The target, a phage head closure protein from Anaerostipes hadrus: MSRTYDRPISIQRINETTETWEDAYKVHASINKTKADNQYLDAGSIRSKKNLTFEIRYFSDLEDISFNLQAYRIIYQGVPFSIEDYDDYMLQHRSVKILGVSY

The starting antibody Fv: VH: QVQLQQSGPELVRPGVSVKISCKGSGHNLIDFPMHWVRQSHVKSLEWIGVIAFYSGFTNYNQRFKGKATMTVDKSSSTAYLELARLTSEDSAIYYCSRMGLRFSGGKSYWGQGTTLTVSS VL: DIMLTQSPLSLPVSLGDQASISCRSSQGLLHSNGNNLLEWYLQKPGQSPKLLIYKASNRASGVPDRFSGSGSGTDFILKISRVEAEDLGVYYCFQQLSKSPTFGGGTKLEIK

Structure prediction before any mutation:
């Protein structure tokens, strides 16, 4: 089954001169909620921070992002997510999974 | 106008741990990565690693994995470097730095350094 | 790791001389965006390193124009057109191309 990349996201980079976040890339992601990060659900409610896995198709600039993840973040539906992990599955350069935690 | 103030010198015996602090002043510090670098007489300057100030996400020089642990307290704009199982080979000056970003560059801010002496 | 080899290790000069310091990289430092990701630092005695040059040839803010960087690929040079007393200290090259950045071993600029 092919994966559906249907959710628009922005990958932002901190701008050293303006000291503000700027859009660097706009891509589409497959987004999955990481069940292990929700230690339990309480009567249908979700805890304060969202832990989302953003899977995107590989593109060549991702290598540079992976070397410098500490300068990037993700915007999804207007909400910023800090990048807390990056996984290029077996270094195959097909898709990449990025763990984001909402601010 | 970014200023990085490190904790004072440490004189310790082998086998213990030490935790060095680096407090930043200036706005937007938590949006930028913090680097740690050490300078020894033998190896000169060595990059230890980088930490995302907001998230605590780290990238370590492989040579310092198991030796160094970087953490942050974003509410106080303070980064920490903990060094474990110290030996005389860990005697060095340790710097925190907001180094220039690899694509833009041109701005680099360094703490004053923290001298660590490990002596039996 | 990308290894940076500096030469000379010590460079004695008279004030007013031109000085040249070399940095050779074990692999090319040209990024696909067209920038050579090499920096030059000066460390004066008792001080922290101070950035002089970034992207091989751009002077950092406040750095006098007597400092210039050049080179590409694996071979880089820092030149000081007229050495002043404030220029004395140890010069380091530094690469940011790889995931683990590395420094050169240093070149001490000192009075003859």
């Amino acid at each position: 089954m092919s994966r559906t990349y249907d959710r628009p996201i922005s990958i932002q980079r901190i701008n050293e001169t303006t000291e503000t976040w700027e859009d660097a890339y706009k891509v589409h992601a497959s987004i999955n909620k990481t069940k292990a990060d929700n230690q339990y659900l309480d009567a249908g409610s979700i805890r304060s921070k969202k832990n989302l896995t953003f899977e995107i198709r590989y593109f060549s600039d991702l290598e540079d992002i992976s070397f410098n993840l500490q300068a990037y973040r993700i915007i999804y539906q207007g909400v910023p997510f800090s990048i807390e992990d990056y996984d290029d599955y077996m270094l195959q350069h097909r898709s990449v999974k990025i763990l984001g935690v909402s601010y | 106008q970014v200023q990085l103030q490190q904790s004072g010198p440490e004189l310790v015996r082998p086998g213990v741990s030490v935790k060095i602090s680096c407090k930043g002043s200036g706005h937007n510090l938590i949006d930028f990565p913090m680097h740690w670098v050490r300078q020894s007489h033998v190896k000169s300057l060595e990059w230890i690693g980088v930490i995302a100030f907001y998230s605590g996400f780290t990238n370590y020089n492989q040579r310092f994995k198991g030796k160094a642990t970087m953490t942050v307290d974003k509410s106080s704009s303070t980064a920490y470097l903990e060094l474990a199982r110290l030996t005389s080979e860990d005697s060095a000056i340790y710097y925190c730095s907001r180094m220039g970003l690899r694509f833009s560059g041109g701005k680099s801010y360094w703490g004053q350094g923290t001298t660590l002496t490990v002596s039996s | 790791d990308i290894m940076l080899t500096q030469s000379p290790l010590s460079l004695p000069v008279s004030l007013g001389d031109q000085a040249s310091i070399s940095c050779r990289s074990s692999q090319g430092l040209l990024h696909s965006n067209g920038n050579n990701l090499l920096e030059w630092y000066l460390q004066k005695p008792g001080q922290s390193p101070k950035l002089l040059i970034y992207k091989a040839s751009n002077r950092a803010s406040g750095v006098p124009d007597r400092f210039s960087g050049s080179g590409s690929g694996t071979d880089f040079i820092l030149k000081i057109s007229r050495v002043e007393a404030e220029d004395l200290g140890v010069y380091y090259c530094f690469q940011q191309l790889s995931k683990s950045p590395t420094f050169g071993g240093g070149t001490k600029l000192e009075i003859k």

The site combined a helical patch of the target (Asp64 and Phe67 to Ala71), a strand-and-loop segment (Ile14, Glu16, Glu19 and Trp21), and an edge that included Glu84 and Tyr103. The heavy chain supplied most of the starting contacts, including salt bridges from H:Arg98 to Glu19 and from H:Arg102 to Asp64. Antibody residues carry the prefix H: or L: and are numbered sequentially along each chain, while target residues have no prefix.

All structures and binding outcomes here were computed, and none was measured in an assay. Each mutant carried one substitution and was compared with the template, the best design up to that point.

Threonine in place of H:Asn59, in CDR-H2, was predicted to strengthen binding. The asparagine had only grazed Gln70, whereas the threonine formed a hydrogen bond with it. Its branched side chain has few conformations and probably held the hydroxyl in a suitable position. This mutant became the template.

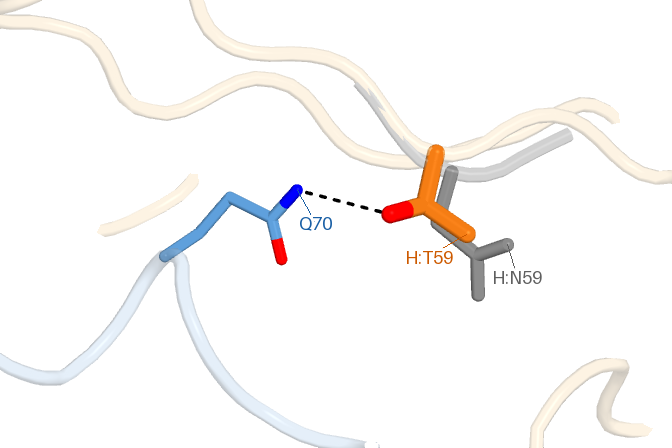
Threonine in place of H:Asn59 beside Gln70, with the old side chain in gray, the new one in orange and the target's residues in blue. Each close-up shows one of several predicted models, with close polar atoms joined by dashes; only those that persist from model to model count as bonds in the text.

With valine in place of H:Ala52, also in CDR-H2, predicted affinity fell sharply. The alanine had packed against Gln70, but the mutant could not be placed reliably on the target. A close fit around a small side chain may have left no room for valine's extra methyl groups.

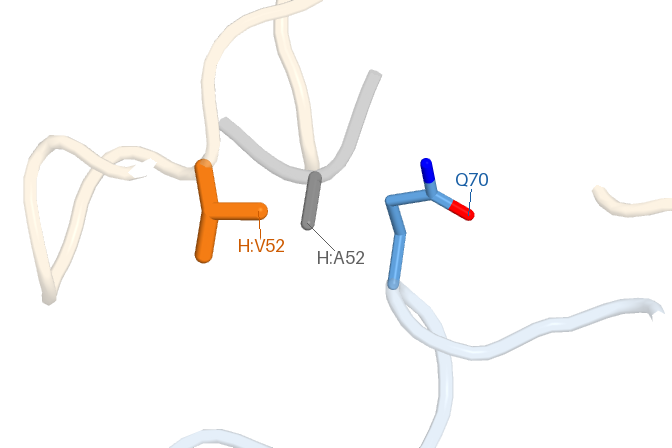
Valine in place of H:Ala52, shown with Gln70.

Tyrosine in place of H:Leu101, in CDR-H3, was predicted to be neutral. The leucine had rested on Ile14 and Glu16, while the ring lay against Arg13, Asn68 and Ala71, keeping the backbone hydrogen bond to Glu16. Elsewhere, the H:Gly105 backbone gained a hydrogen bond to Thr17, the H:Lys107 backbone lost its bond to Glu16, and H:Asp31 left Ile14. Gains and losses apparently cancelled, and the template kept leucine.

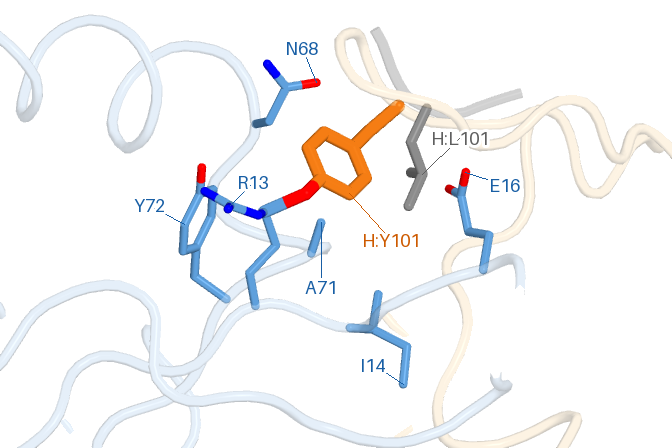
Tyrosine in place of H:Leu101, among Arg13, Ile14, Glu16, Asn68, Ala71 and Tyr72.

The mutant with tryptophan in place of H:Arg102, in CDR-H3, was predicted to bind far more weakly. Arginine had paired its positive charge with Asp64 and packed against Phe67 and Asn68. Tryptophan offers surface for packing but cannot form a salt bridge, which may explain why no credible complex emerged.

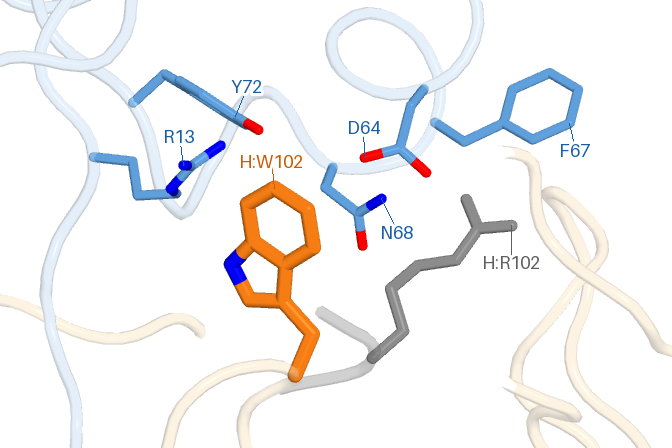
Tryptophan in place of H:Arg102, overlaid on the template's pose near Asp64, Phe67 and Asn68.

Arginine in place of H:Gly105, further along CDR-H3, was predicted to be strongly deleterious. The glycine had hydrogen-bonded to Glu16 through its backbone, and the mutant's position on the target was uncertain. A positive charge near a glutamate can look attractive, but glycine permits close approaches and backbone angles that other residues resist, and the loop may have relied on these.

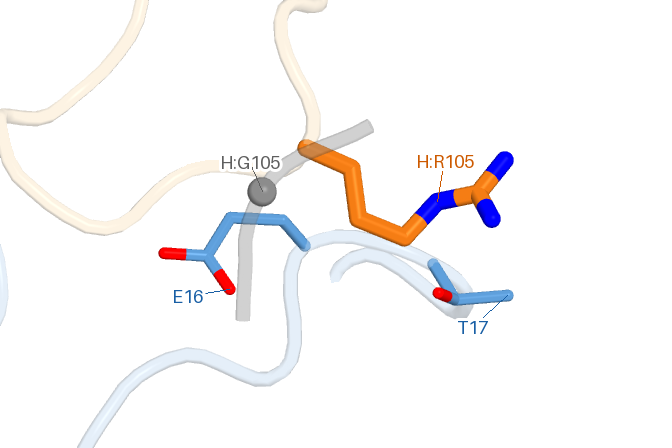
Arginine in place of H:Gly105, beside Glu16 and Thr17.

The mutant with tyrosine in place of L:Lys99, in CDR-L3, ranked worse. Both side chains packed against Phe67, so the ring found no new partner. Meanwhile H:Pro33 lost contact with Ala71, and the H:Lys107 backbone lost its hydrogen bond to Glu16. The stiffer ring may have nudged the antibody enough to loosen the heavy chain's fit.

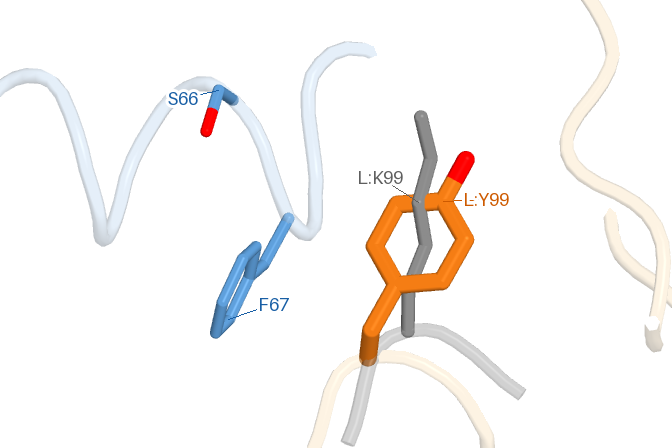
Tyrosine in place of L:Lys99, next to Ser66 and Phe67.

Isoleucine in place of H:Lys107, in CDR-H3, was predicted to weaken binding greatly. The lysine had made a backbone hydrogen bond to Glu16, and the mutant gave no dependable binding geometry. Isoleucine has the same backbone atoms, so that bond alone did not explain the result. Losing a flexible, positive side chain beside an acidic loop was a plausible cause.

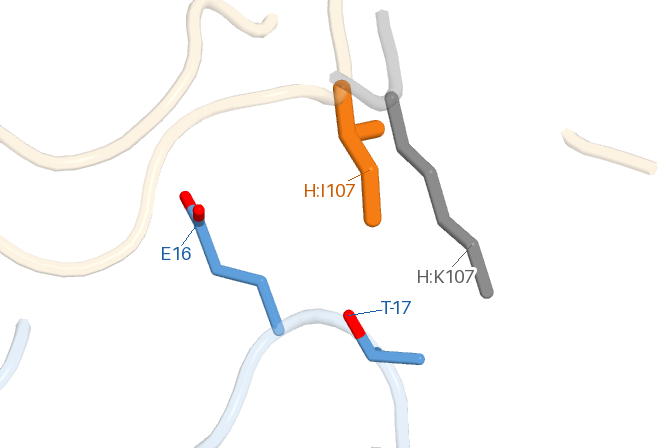
Isoleucine in place of H:Lys107, shown with Glu16 and Thr17.

Tyrosine in place of H:Phe57, in CDR-H2, left predicted affinity about the same. The ring still covered Leu69, Gln70 and Glu84, although it no longer reached Asp85. The added hydroxyl made no hydrogen bond to the target, suggesting that the shared ring did the useful work. Phenylalanine stayed.

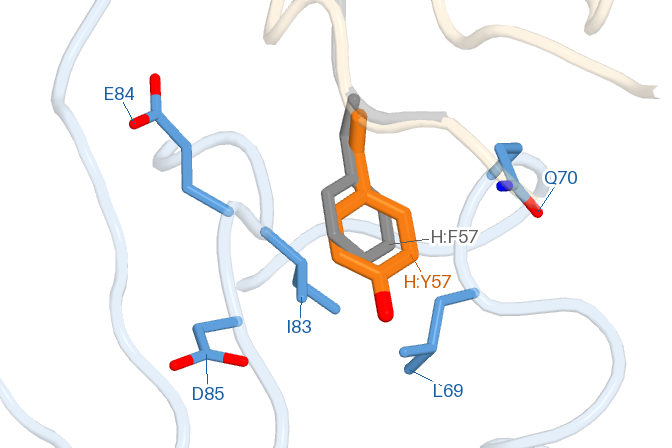
Tyrosine in place of H:Phe57, with Leu69, Gln70, Ile83, Glu84 and Asp85.

Valine in place of H:Ile51, in the same loop, was predicted to be neutral. Each residue made only glancing contact with Gln70. Shortening one branched hydrophobic side chain to another changed little at the interface, and the substitution was not carried forward.

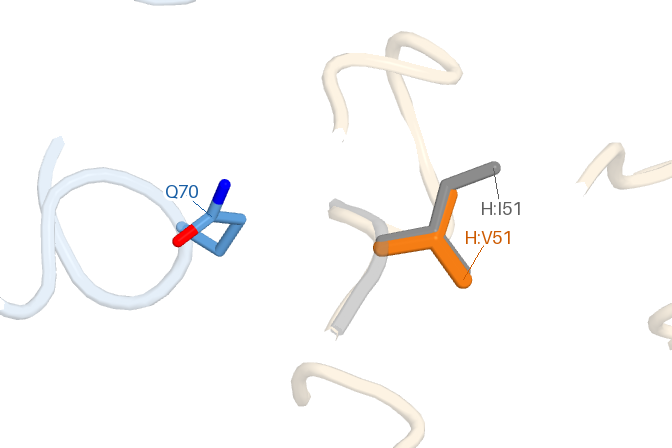
Valine in place of H:Ile51, near Gln70.

With lysine in place of H:Gly105, the mutant ranked far worse. As with arginine, no trustworthy complex was obtained, so the backbone bond to Glu16 could not be confirmed. Both results fitted a need for glycine's small size or flexibility, although both replacements were long and positive, leaving size and charge unseparated.

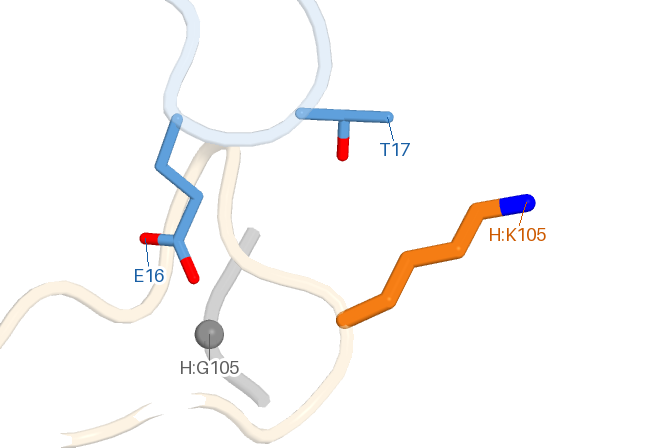
Lysine in place of H:Gly105, overlaid on the template's pose beside Glu16 and Thr17.

Serine in place of H:Pro33, in CDR-H1, caused a steep fall in predicted affinity. The proline ring had sat against Gln70 and Ala71, whereas the mutant's binding mode was unresolved. Serine gives up both that nonpolar surface and proline's restraint on the backbone, and either could have mattered.

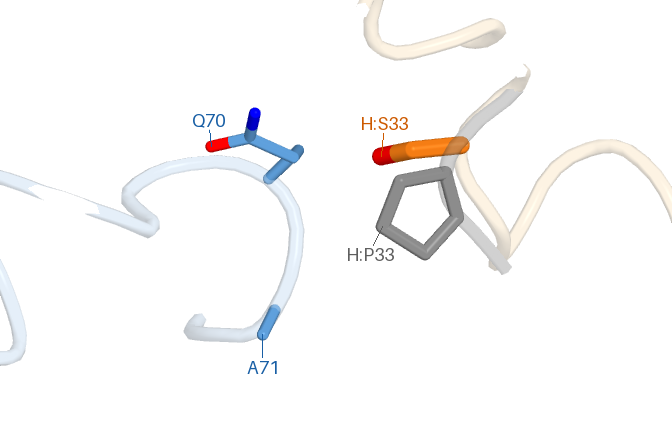
Serine in place of H:Pro33, facing Gln70 and Ala71.

Tryptophan in place of H:Lys107 was predicted to be highly deleterious. The template's backbone bond to Glu16 again gave way to an uncertain arrangement. Isoleucine and tryptophan differ in shape, but both are bulky, hydrophobic and uncharged, which suggested that this position was better served by a flexible, charged residue.

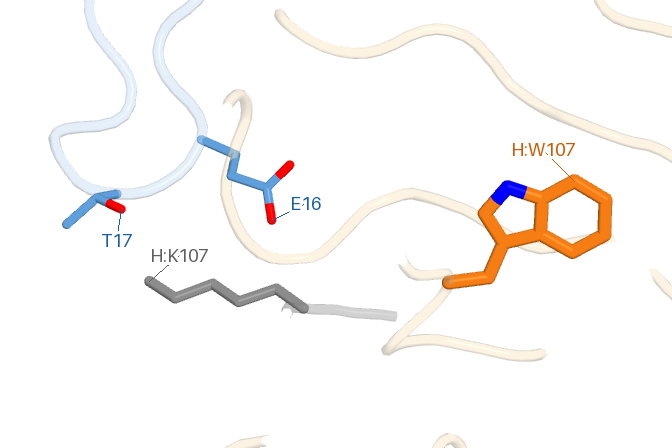
Tryptophan in place of H:Lys107, overlaid on the template's pose near Glu16 and Thr17.

The mutant with histidine in place of H:Pro33 was predicted to bind much more weakly. No convincing fit replaced the proline's packing on Gln70 and Ala71. Since small serine and larger histidine fared alike, crowding alone was an unlikely explanation, and proline's rigid, nonpolar ring seemed to be the missing feature.

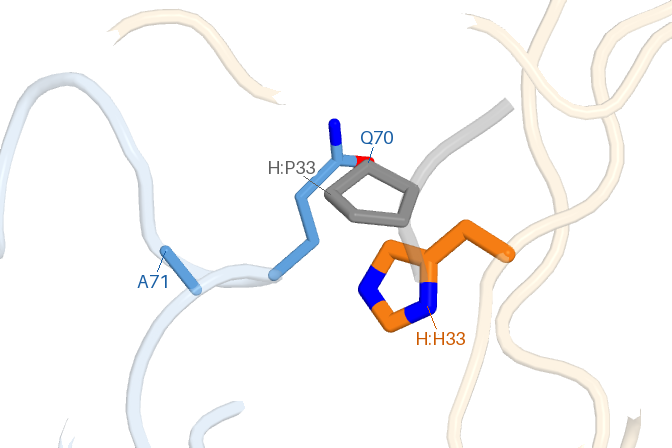
Histidine in place of H:Pro33, shown with Gln70 and Ala71.

Arginine in place of H:Leu101 was predicted to weaken binding severely. Leucine had packed on Ile14 and Glu16 and bonded to Glu16 through its backbone, but the mutant's contacts could not be established. Tyrosine had been tolerated, so size was probably not the main problem. A charged group may have been poorly suited to this partly nonpolar spot, even with a glutamate nearby.

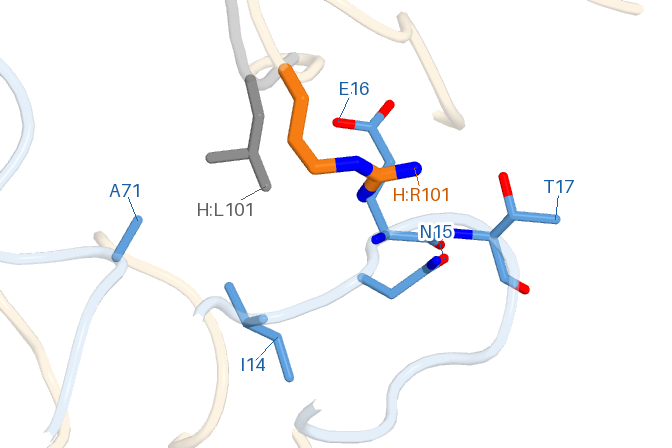
Arginine in place of H:Leu101, overlaid on the template's pose among Ile14, Asn15, Glu16, Thr17 and Ala71.

With aspartate in place of H:Ile51, predicted affinity dropped steeply. The isoleucine's marginal contact with Gln70 could hardly explain why the mutant lacked a well-defined complex. This position usually points into the antibody's own domain, where valine could preserve hydrophobic support for CDR-H2 but a buried charge might disrupt it.

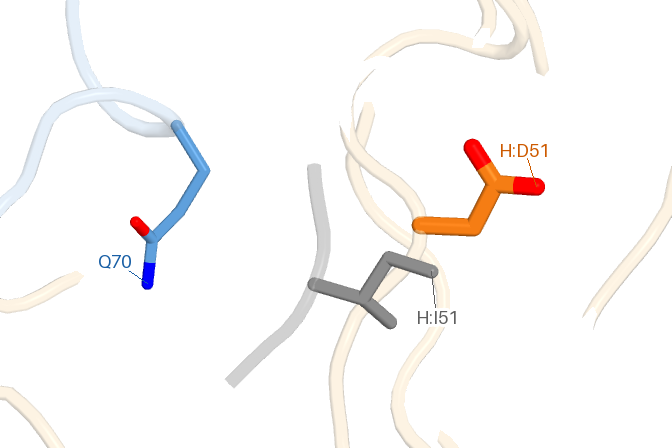
Aspartate in place of H:Ile51, near Gln70.

The mutant with valine in place of H:Tyr54, in CDR-H2, was predicted to bind more tightly. Valine packed against the target's Tyr103, as the tyrosine had, and H:Arg102 lost its contact with Asn68. These contacts did not account for the gain, though a compact side chain may have fitted this edge more easily. The mutant, which retained H:Thr59, became the template.

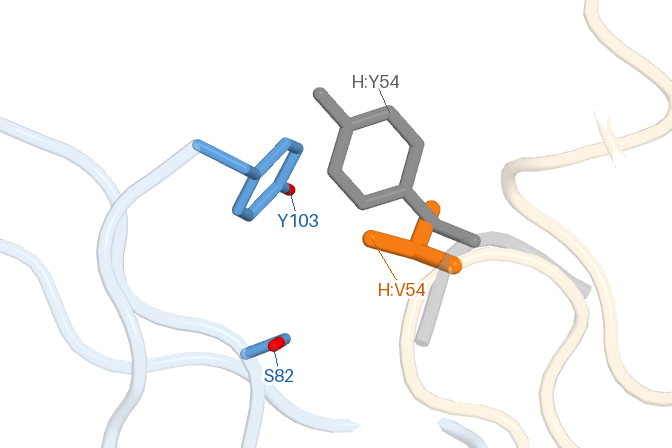
Valine in place of H:Tyr54, beside Ser82 and Tyr103.

Leucine in place of H:Gly100, in CDR-H3, was predicted to be beneficial. Glycine had scarcely reached Glu16, whereas leucine packed against Ile14 and Glu16 and made a backbone hydrogen bond to the latter. H:Arg102 also gained a salt bridge to Glu63, while packing was lost between H:Pro33 and Ala71 and between L:His31 and Asp64. The leucine probably filled unused space beside nonpolar Ile14 and resettled the loop. This substitution was kept.

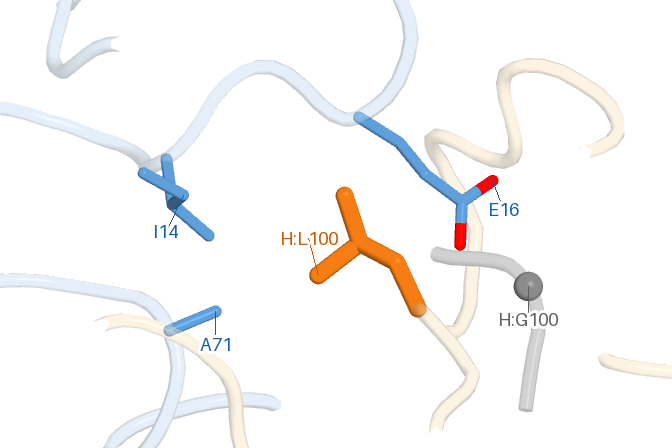
Leucine in place of H:Gly100, with Ile14, Glu16 and Ala71.

The best design thus combined H:Val54, H:Thr59 and H:Leu100. It ranked far better than the starting antibody in predicted binding, and its interface was modelled with confidence.

Its sequence: VH: QVQLQQSGPELVRPGVSVKISCKGSGHNLIDFPMHWVRQSHVKSLEWIGVIAFVSGFTTYNQRFKGKATMTVDKSSSTAYLELARLTSEDSAIYYCSRMLLRFSGGKSYWGQGTTLTVSS VL: DIMLTQSPLSLPVSLGDQASISCRSSQGLLHSNGNNLLEWYLQKPGQSPKLLIYKASNRASGVPDRFSGSGSGTDFILKISRVEAEDLGVYYCFQQLSKSPTFGGGTKLEIK

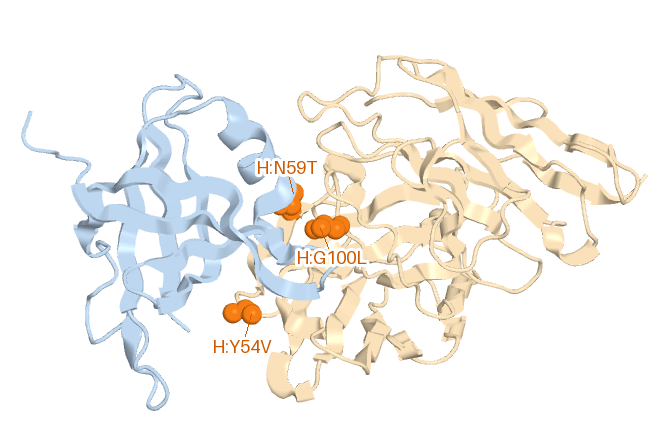
The whole final complex, with the target in pale blue, the antibody in pale orange and the side chains that differ from the start as orange spheres.

Taken together, the predictions favored a CDR-H3 that wrapped around Glu16, with hydrogen bonds from the H:Ser104 side chain and the backbones of H:Leu100, H:Gly105, H:Gly106 and H:Lys107. They favored leucine at H:100 to cover Ile14, leucine or tyrosine at H:101, glycine at H:105 and lysine at H:107. Arginine at H:102 suited the acidic Glu63 and Asp64. The salt bridge from H:Arg98 to Glu19 and the packing of H:Asp31 and H:Phe32 on Ile14 also held the modelled interface, but were never varied.

Around Gln70, the predictions favored a close fit: proline at H:33, a small alanine at H:52, an aromatic ring at H:57 and a hydrogen-bonding threonine at H:59, probably supported by a branched hydrophobic residue at H:51. Compact valine was preferred to tyrosine at H:54, and lysine to tyrosine at L:99. They disfavored extra bulk at H:52, polar replacements for H:Pro33, charge at H:51 or H:101, and large hydrophobic residues in place of H:Arg102 or H:Lys107. Although the site was acidic, each positive charge added to CDR-H3 sharply lowered predicted affinity, so the shape of the loop and the placement of its charges appeared to matter more than their number.